The target is the putative ribosomal N-acetyltransferase YdaF.

Target sequence: MKTLETERLIMRNWKESDIFDFYEYASVEGISEMTGWPHHENIEVTETILKGFIDNDIEYALVLKEENKVIGSLGFHKRTADSNYRADKQREIGYVLSKAYWGRGLMTEAVREAIKYAFDEIKVDVLWCGHKSFNHQSKRVIEKSGFRYYCEGTYESFDKTYEAKKYILTKDEYQVLLEKGRA

Starting minibinder sequence: SEDERIKKELDEKIAALMKEAEENKNDVEIVKAVTSKMWSALAEFKKIFPNEVDEPFYLIYFFLADIFGKH

The two are predicted to dock like this:
Amino acid sequence: MKTLETERLIMRNWKESDIFDFYEYASVEGISEMTGWPHHENIEVTETILKGFIDNDIEYALVLKEENKVIGSLGFHKRTADSNYRADKQREIGYVLSKAYWGRGLMTEAVREAIKYAFDEIKVDVLWCGHKSFNHQSKRVIEKSGFRYYCEGTYESFDKTYEAKKYILTKDEYQVLLEKGRA
Amino acid sequence: SEDERIKKELDEKIAALMKEAEENKNDVEIVKAVTSKMWSALAEFKKIFPNEVDEPFYLIYFFLADIFGKH
Repeated sequence: MKTLETERLIMRNWKESDIFDFYEYASVEGISEMTGWPHHENIEVTETILKGFIDNDIEYALVLKEENKVIGSLGFHKRTADSNYRADKQREIGYVLSKAYWGRGLMTEAVREAIKYAFDEIKVDVLWCGHKSFNHQSKRVIEKSGFRYYCEGTYESFDKTYEAKKYILTKDEYQVLLEKGRA
Repeated sequence: SEDERIKKELDEKIAALMKEAEENKNDVEIVKAVTSKMWSALAEFKKIFPNEVDEPFYLIYFFLADIFGKH
């Protein structure tokens, strides 16, 4: 994948040396309940997942430049919130940020760069995003990034179904954000 | 079609490997070996369909986090 850079972040391919940074944020108690991303009970979970990230190269590592530390991940999923939505190229953004780094605008910074990459270089027709209904941090990120509410939906964890809110950003809406200086 | 056949073969292979991992979930080394086969199968599939690996990738991710995360 192409390395992306923001003011404070490098968004790059995962590498083997990221294992301890990855485990640190993914093993935090409550991360799955707040974000919907799986909790890593031990470093062996992290090792097997990291191998998948490296071998398949479909998820960005979010590197905080100041600390030279991986603090989260962001990926583009070939998924839609509405199977009847007719568009040729659709992606859903999925992301997680280390709880220790919440409240600094870092995830919004990463999501805005991802939106730009999705429309300008991937050439998506529509971009989806969503959050579990109780995830107020993710809700703020999505709203600040210019997505609009689309529908109610769900996210499934292995043994639970969570109510979720799904959001859309169309190509036309992205162009309006550019004209207003918000992209 | 050839494309549909290849995609079906990946789905069936991953499903079989997931069943094998689940049957052996208390043996970390077996689950690691089976997981490595899942990732290898997806990496080979990516060479043919580079834009269609995300769904099977995250299916494997959530499966592994769940199976390892339980005891």

All structures and binding effects described here are computed predictions, not measurements.

## Mutant 1: F57W

The starting design is the first incumbent, the best design so far. Its F57, in helix 3, rests against target G52, F53, N56 and I58. Modeling suggests that the binder loses affinity upon F57W, so phenylalanine stays. The mutant has no reliably predicted binding mode, but the larger indole may be too bulky for this site.

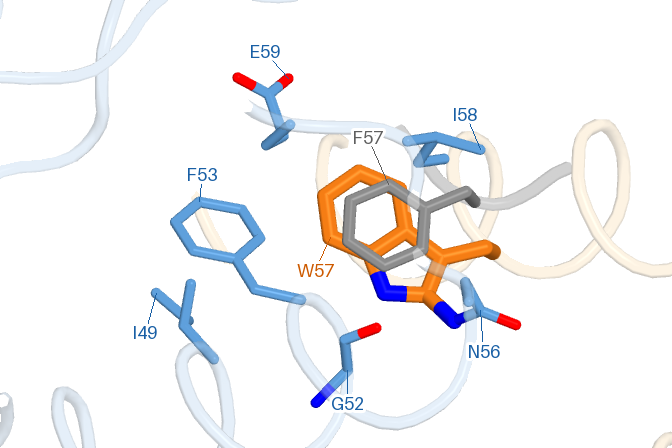
F57W, with the old side chain in gray, the new one in orange, and target residues including G52, F53, N56 and I58 in blue. Here and below, any dashes link polar atoms that lie close in one sampled model; some don't hold up in repeat predictions, and the text doesn't count them.

## Mutant 2: D54S/K70W

In binder helix 3, D54 touches target H77 and hydrogen-bonds to the backbone of target K78, while K70 makes no lasting contact. Against the incumbent, D54S/K70W is predicted to bind worse and is set aside. Its placement on the target is uncertain. Losing the aspartate contacts is a plausible cause, although the two mutations cannot be judged separately.

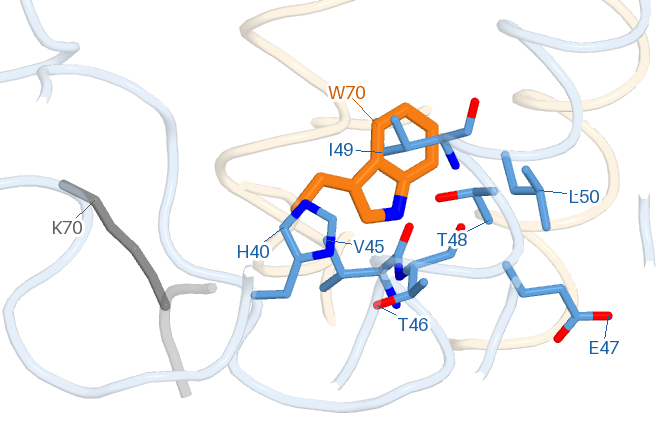
K70W, with the mutant superimposed on the incumbent's pose, near target H40, V45 and I49.

## Mutant 3: F68L

Binder F68, late in helix 3, lies against target V45 and T48. Predicted binding by the F68L mutant surpasses that of the incumbent, which it replaces. Leucine keeps these contacts, and a backbone hydrogen bond to target N42 appears. The smaller hydrophobic side chain may let this end of the helix settle more comfortably.

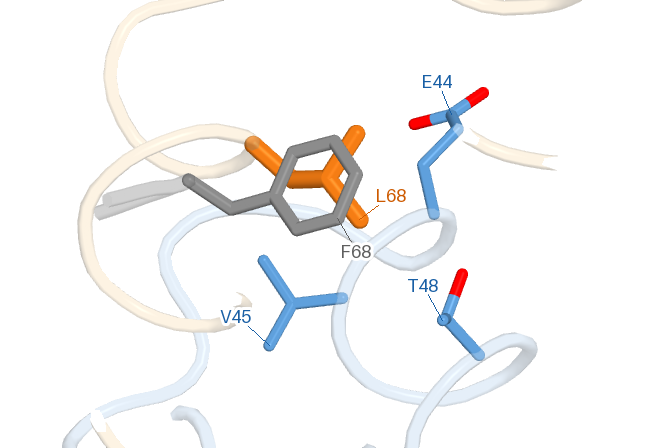
F68L beside target E44, V45 and T48.

## Mutant 4: W39Y

W39, in binder helix 2, hydrogen-bonds to the backbone of target T48 and covers target I49, K51 and G52. Modeling suggests a large loss of affinity upon W39Y, which is rejected. No dependable complex emerges. Tyrosine is also aromatic and can donate a hydrogen bond, but it probably matches neither the breadth of the indole nor the position of its donor.

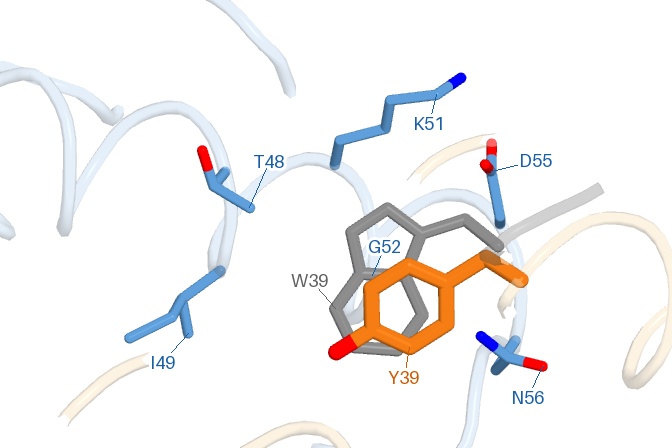
W39Y beside target T48, I49, K51 and G52.

## Mutant 5: F57I

F57I puts a branched aliphatic side chain where the binder's phenyl ring meets target G52, F53, N56 and I58. Relative to the incumbent, computed binding is far worse, and F57 remains. The mutant cannot be placed with confidence. Together with F57W, this suggests that the site needs a flat ring of a particular size, beyond simple hydrophobicity.

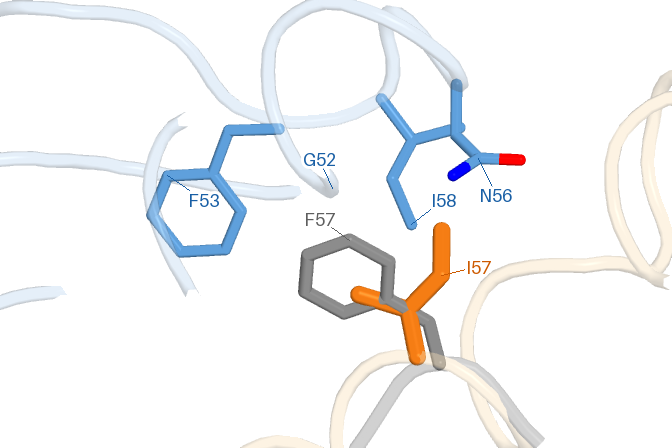
F57I among target G52, F53, N56 and I58.

## Mutant 6: E52D

E52, in the binder loop between helices 2 and 3, only grazes target K78 in the incumbent. Predicted binding by the E52D mutant resembles that of the incumbent, so the mutation is not kept. The shorter aspartate lies against target K78 and forms a salt bridge. Such a pair may gain little more than it costs in lost hydration and mobility.

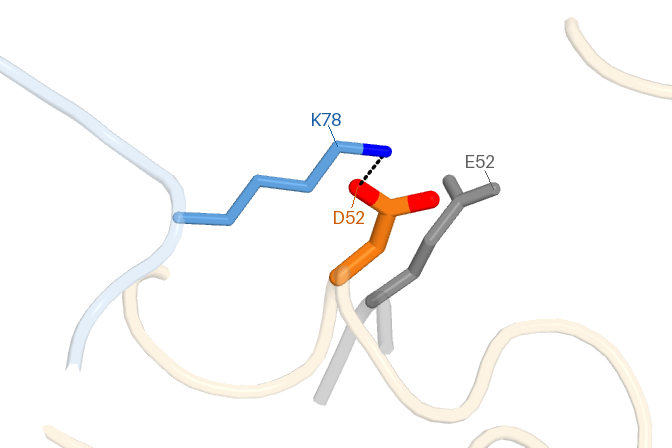
E52D next to target K78.

## Mutant 7: W39V/L59V

W39V/L59V removes the binder indole that contacts target T48, I49, K51 and G52, and shortens a helix 3 leucine with no consistent target partner. Modeling suggests that the binder loses much affinity, and neither mutation is retained. No convincing bound arrangement is found. Given W39Y, the missing tryptophan is the likelier cause, though L59V may contribute.

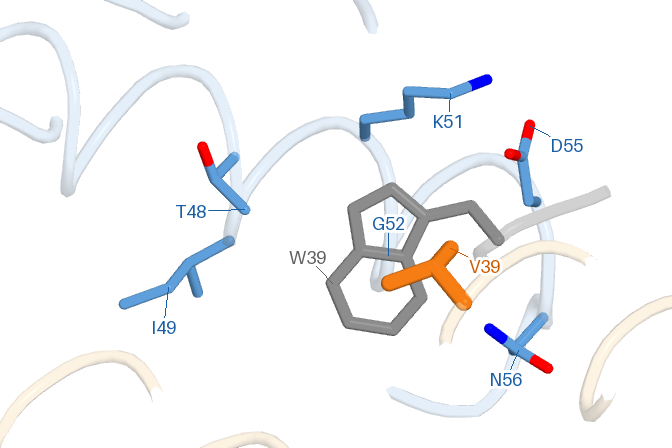
W39V beside target T48, I49, K51 and G52.

## Mutant 8: N51D

Binder loop residue N51 makes only glancing contact with target K78 and R91. Set against the incumbent, N51D is predicted to bind better and is carried forward. The aspartate forms a salt bridge with target R91. Because the mutation adds negative charge with almost no change in shape, attraction to this basic patch is the likely explanation.

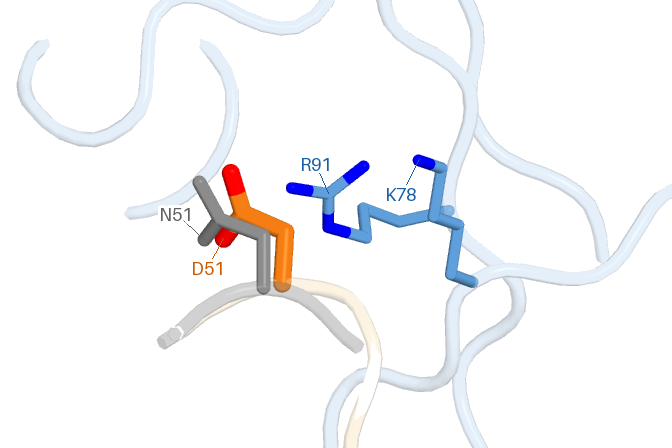
N51D near target K78 and R91.

## Mutant 9: G69S

G69, near the end of binder helix 3, brushes target E41, N42 and V45. Computed binding by the G69S mutant is close to that of the incumbent, which stands. Serine rests against target E41, while binder Y61 loses contact with target W37. These changes may offset each other, or both may matter little.

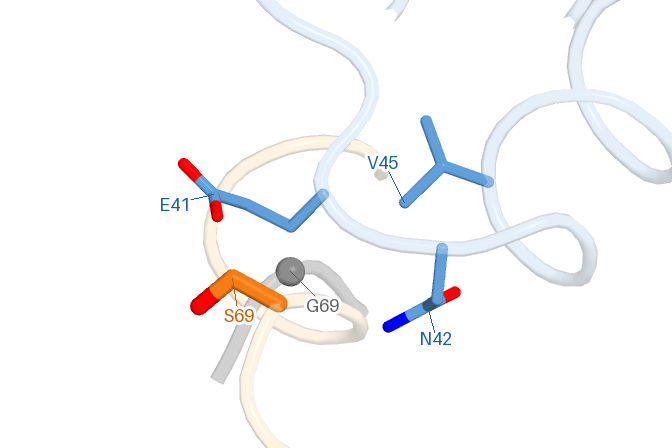
G69S near target E41, N42 and V45.

## Mutant 10: L42V/Y58R

Binder L42, in helix 2, touches target N56. Binder Y58, in helix 3, lies against target W37 and H77 and hydrogen-bonds to target E59. Modeling suggests that the binder gains affinity upon L42V/Y58R, and both mutations enter the incumbent.

Valine still touches target N56, while arginine keeps the W37 contact and hydrogen-bonds to the backbone of target E156. Elsewhere, binder D54 gains a hydrogen bond to target H77, binder F62 reaches target W37, and binder Y61 leaves target F53. The benefit may come from this broader rearrangement and cannot be assigned to either mutation alone.

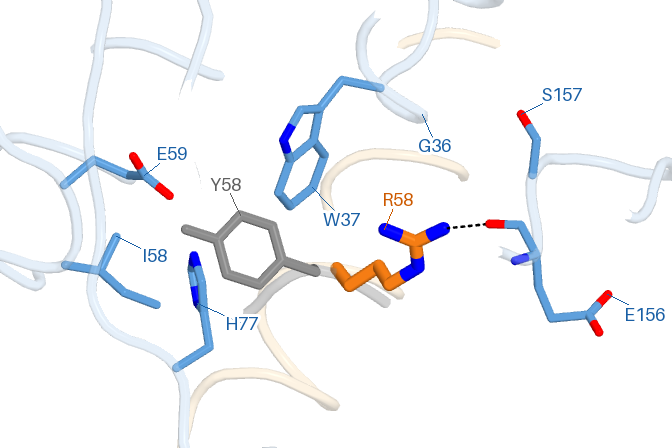
Y58R among target W37, E59, H77 and E156.

## Mutant 11: L64A

L64, in binder helix 3, presses against target T48 and I49. Compared with the incumbent, L64A gives better predicted binding and is adopted. Alanine only skims target V45, T48 and I49, and binder E29 now approaches the like-charged target E44. These contacts do not explain the gain, though leucine may have crowded the target helix.

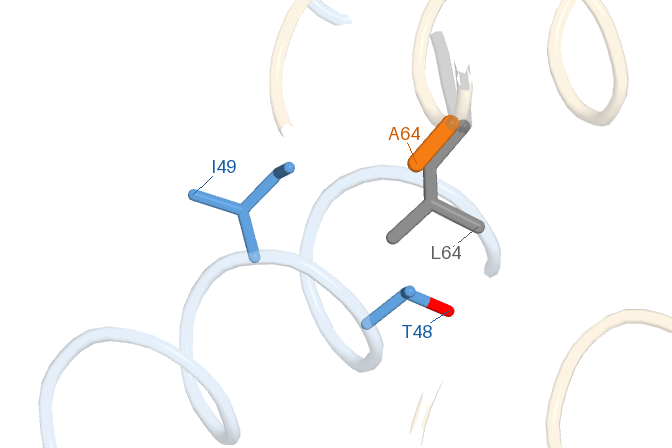
L64A opposite target T48 and I49.

## Mutant 12: K46L

K46, in binder helix 2, hydrogen-bonds to the backbone of target N56 and D57. Predicted binding by the K46L mutant trails far behind that of the incumbent, so lysine stays. Leucine merely touches target N56. Binder V53 gains contact with target I58, but binder W39 loses a backbone hydrogen bond to target N56. The lysine amine probably anchors carbonyls at the end of the target helix, which a hydrocarbon side chain cannot do.

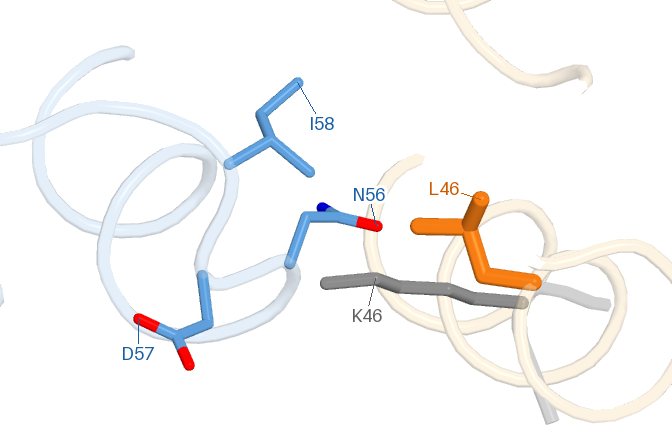
K46L beside target N56, D57 and I58.

## Mutant 13: R58Q

Binder R58 lies against target W37 and hydrogen-bonds to the backbone of target E156. Modeling suggests that the binder retains its affinity upon R58Q, and the incumbent keeps arginine. Glutamine preserves only the W37 contact, implying that neither the positive charge nor the bond to E156 is essential.

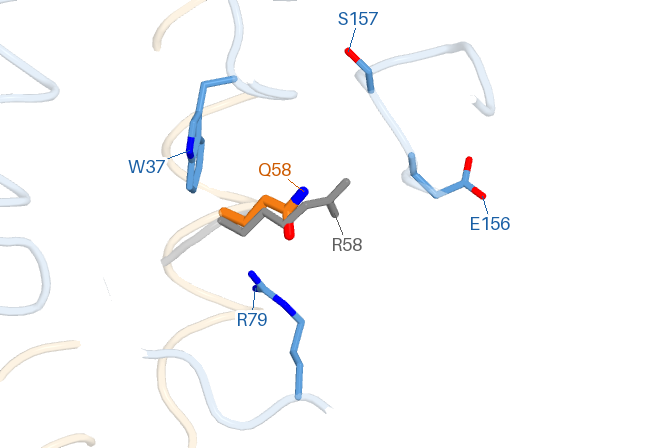
R58Q near target W37, R79, E156 and S157.

## Mutant 14: Y61F

Y61, in binder helix 3, contacts target W37, P38 and I49 and hydrogen-bonds to target H40. With the incumbent as reference, Y61F is predicted to bind far worse and is discarded. Phenylalanine keeps the nonpolar contacts and adds target F53, but lacks the bond to H40. One possibility is that a ring this large sits favorably here only when it carries the hydroxyl.

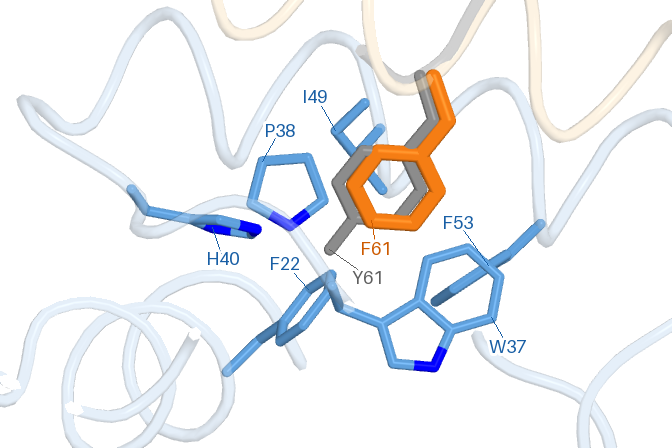
Y61F among target W37, P38, H40, I49 and F53.

## Mutant 15: Y61V

Y61V removes both the binder hydroxyl that bonds to target H40 and the ring that meets target W37, P38 and I49. Modeled binding by this mutant resembles that of the incumbent, which remains in place.

Valine keeps those nonpolar contacts. Binder K46 and F57 gain contacts with target I58 and W37, respectively, while binder W39 leaves target I49 and binder E29 moves away from target E44. The bond to H40 thus appears dispensable, and its loss alone cannot explain Y61F. A small side chain may allow compensating shifts that a phenyl ring prevents.

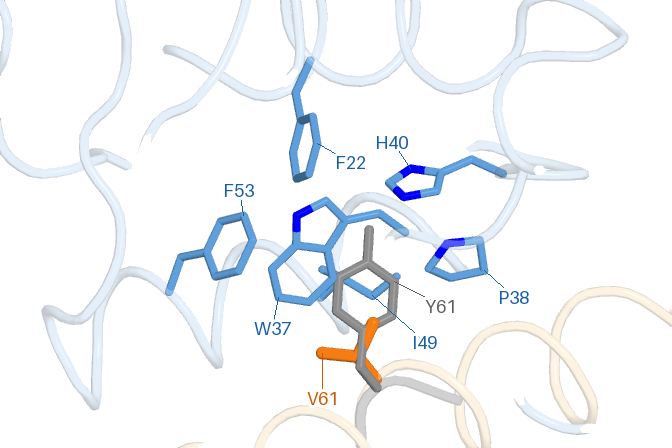
Y61V among target W37, P38, H40, I49 and F53.

## Mutant 16: G69S

G69S returns in a binder that now carries L42V/Y58R/L64A, where the glycine still lightly touches target E41, N42 and V45. Modeling suggests that affinity is about unchanged, and glycine stays. Serine again meets target E41, a contact that seems to add little in either background.

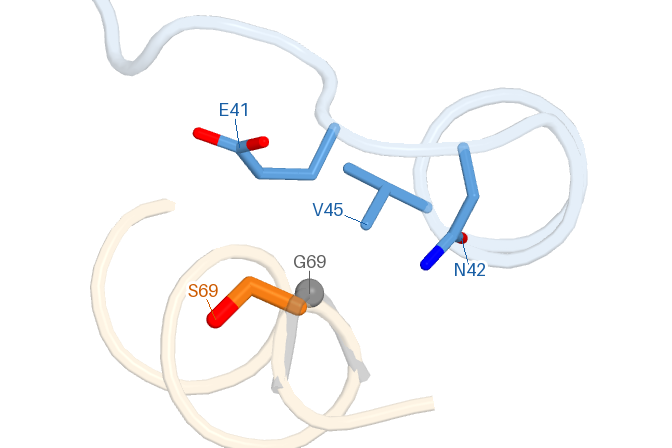
G69S alongside target E41, N42 and V45.

## Mutant 17: A65L/G69H

In binder helix 3, A65 sits against target P38, and G69 is at the fringe of target E41, N42 and V45. Against the incumbent, A65L/G69H has worse computed binding and is dropped. Leucine contacts target P38 and V45, and histidine contacts target E41. Binder W39 gains target D55, but binder S36 and Y61 lose target K51 and P38, respectively. Added bulk at either position may displace existing packing.

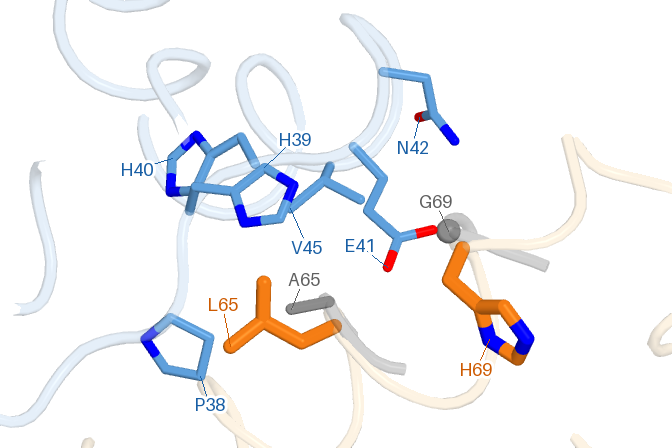
A65L/G69H near target P38, E41 and V45.

## Mutant 18: F62L

F62, in binder helix 3, rests on target P38 and F158. Predicted binding by the F62L mutant is similar to that of the incumbent, so phenylalanine is kept. Leucine maintains these contacts and also touches target W37, suggesting that an aliphatic side chain serves as well as a ring here.

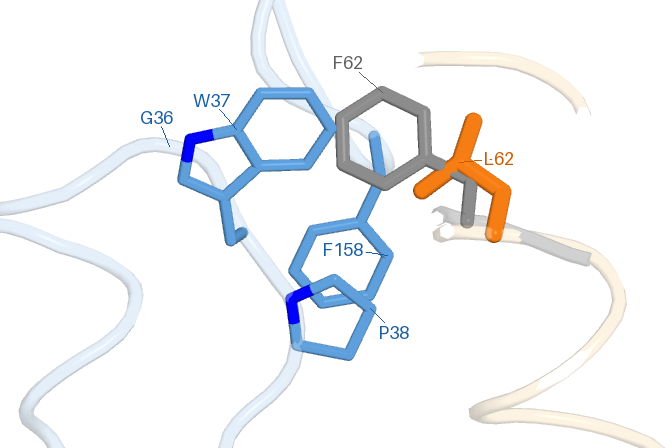
F62L beside target W37, P38 and F158.

## The final design and the target's preferences

The best design overall is mutant 11, which carries L42V/N51D/Y58R/L64A/F68L and is predicted to bind far better than the starting design, with a confidently modeled interface.

Final sequence: SEDERIKKELDEKIAALMKEAEENKNDVEIVKAVTSKMWSAVAEFKKIFPDEVDEPFRLIYFFAADILGKH

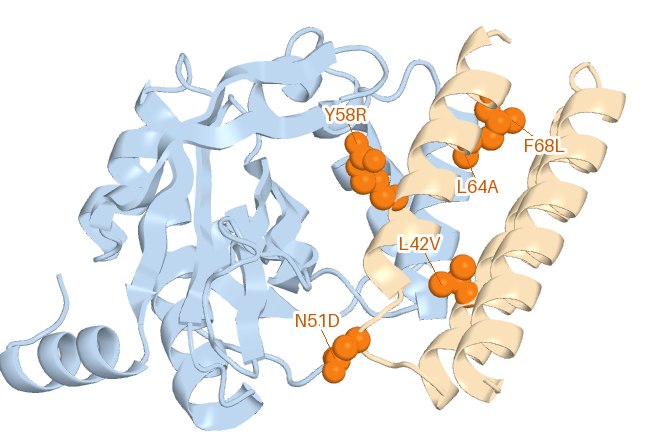
The final complex, with the target in pale blue, the binder in pale orange, and side chains that differ from the start as orange spheres.

The predictions favor a binder that grips the target helix around T48 to N56 with tryptophan at position 39, lysine at 46 and phenylalanine at 57. The rings cover the surface around target G52, and the lysine bonds to the target backbone at the helix end. Aspartate at binder position 51 is favored opposite target R91, and binder D54 may be worth keeping, although it is changed only in a pair.

Along binder helix 3, the predictions prefer alanine to leucine at 64 and leucine to phenylalanine at 68. Valine at 42 and arginine at 58 are favored together, with glutamine an equal alternative at 58. Position 61 accepts tyrosine or valine, and position 62 phenylalanine or leucine.

The binder changes to avoid, on these predictions, are a smaller residue at 39, leucine at 46, tryptophan or isoleucine at 57, phenylalanine at 61, and added bulk at 65 and 69 together.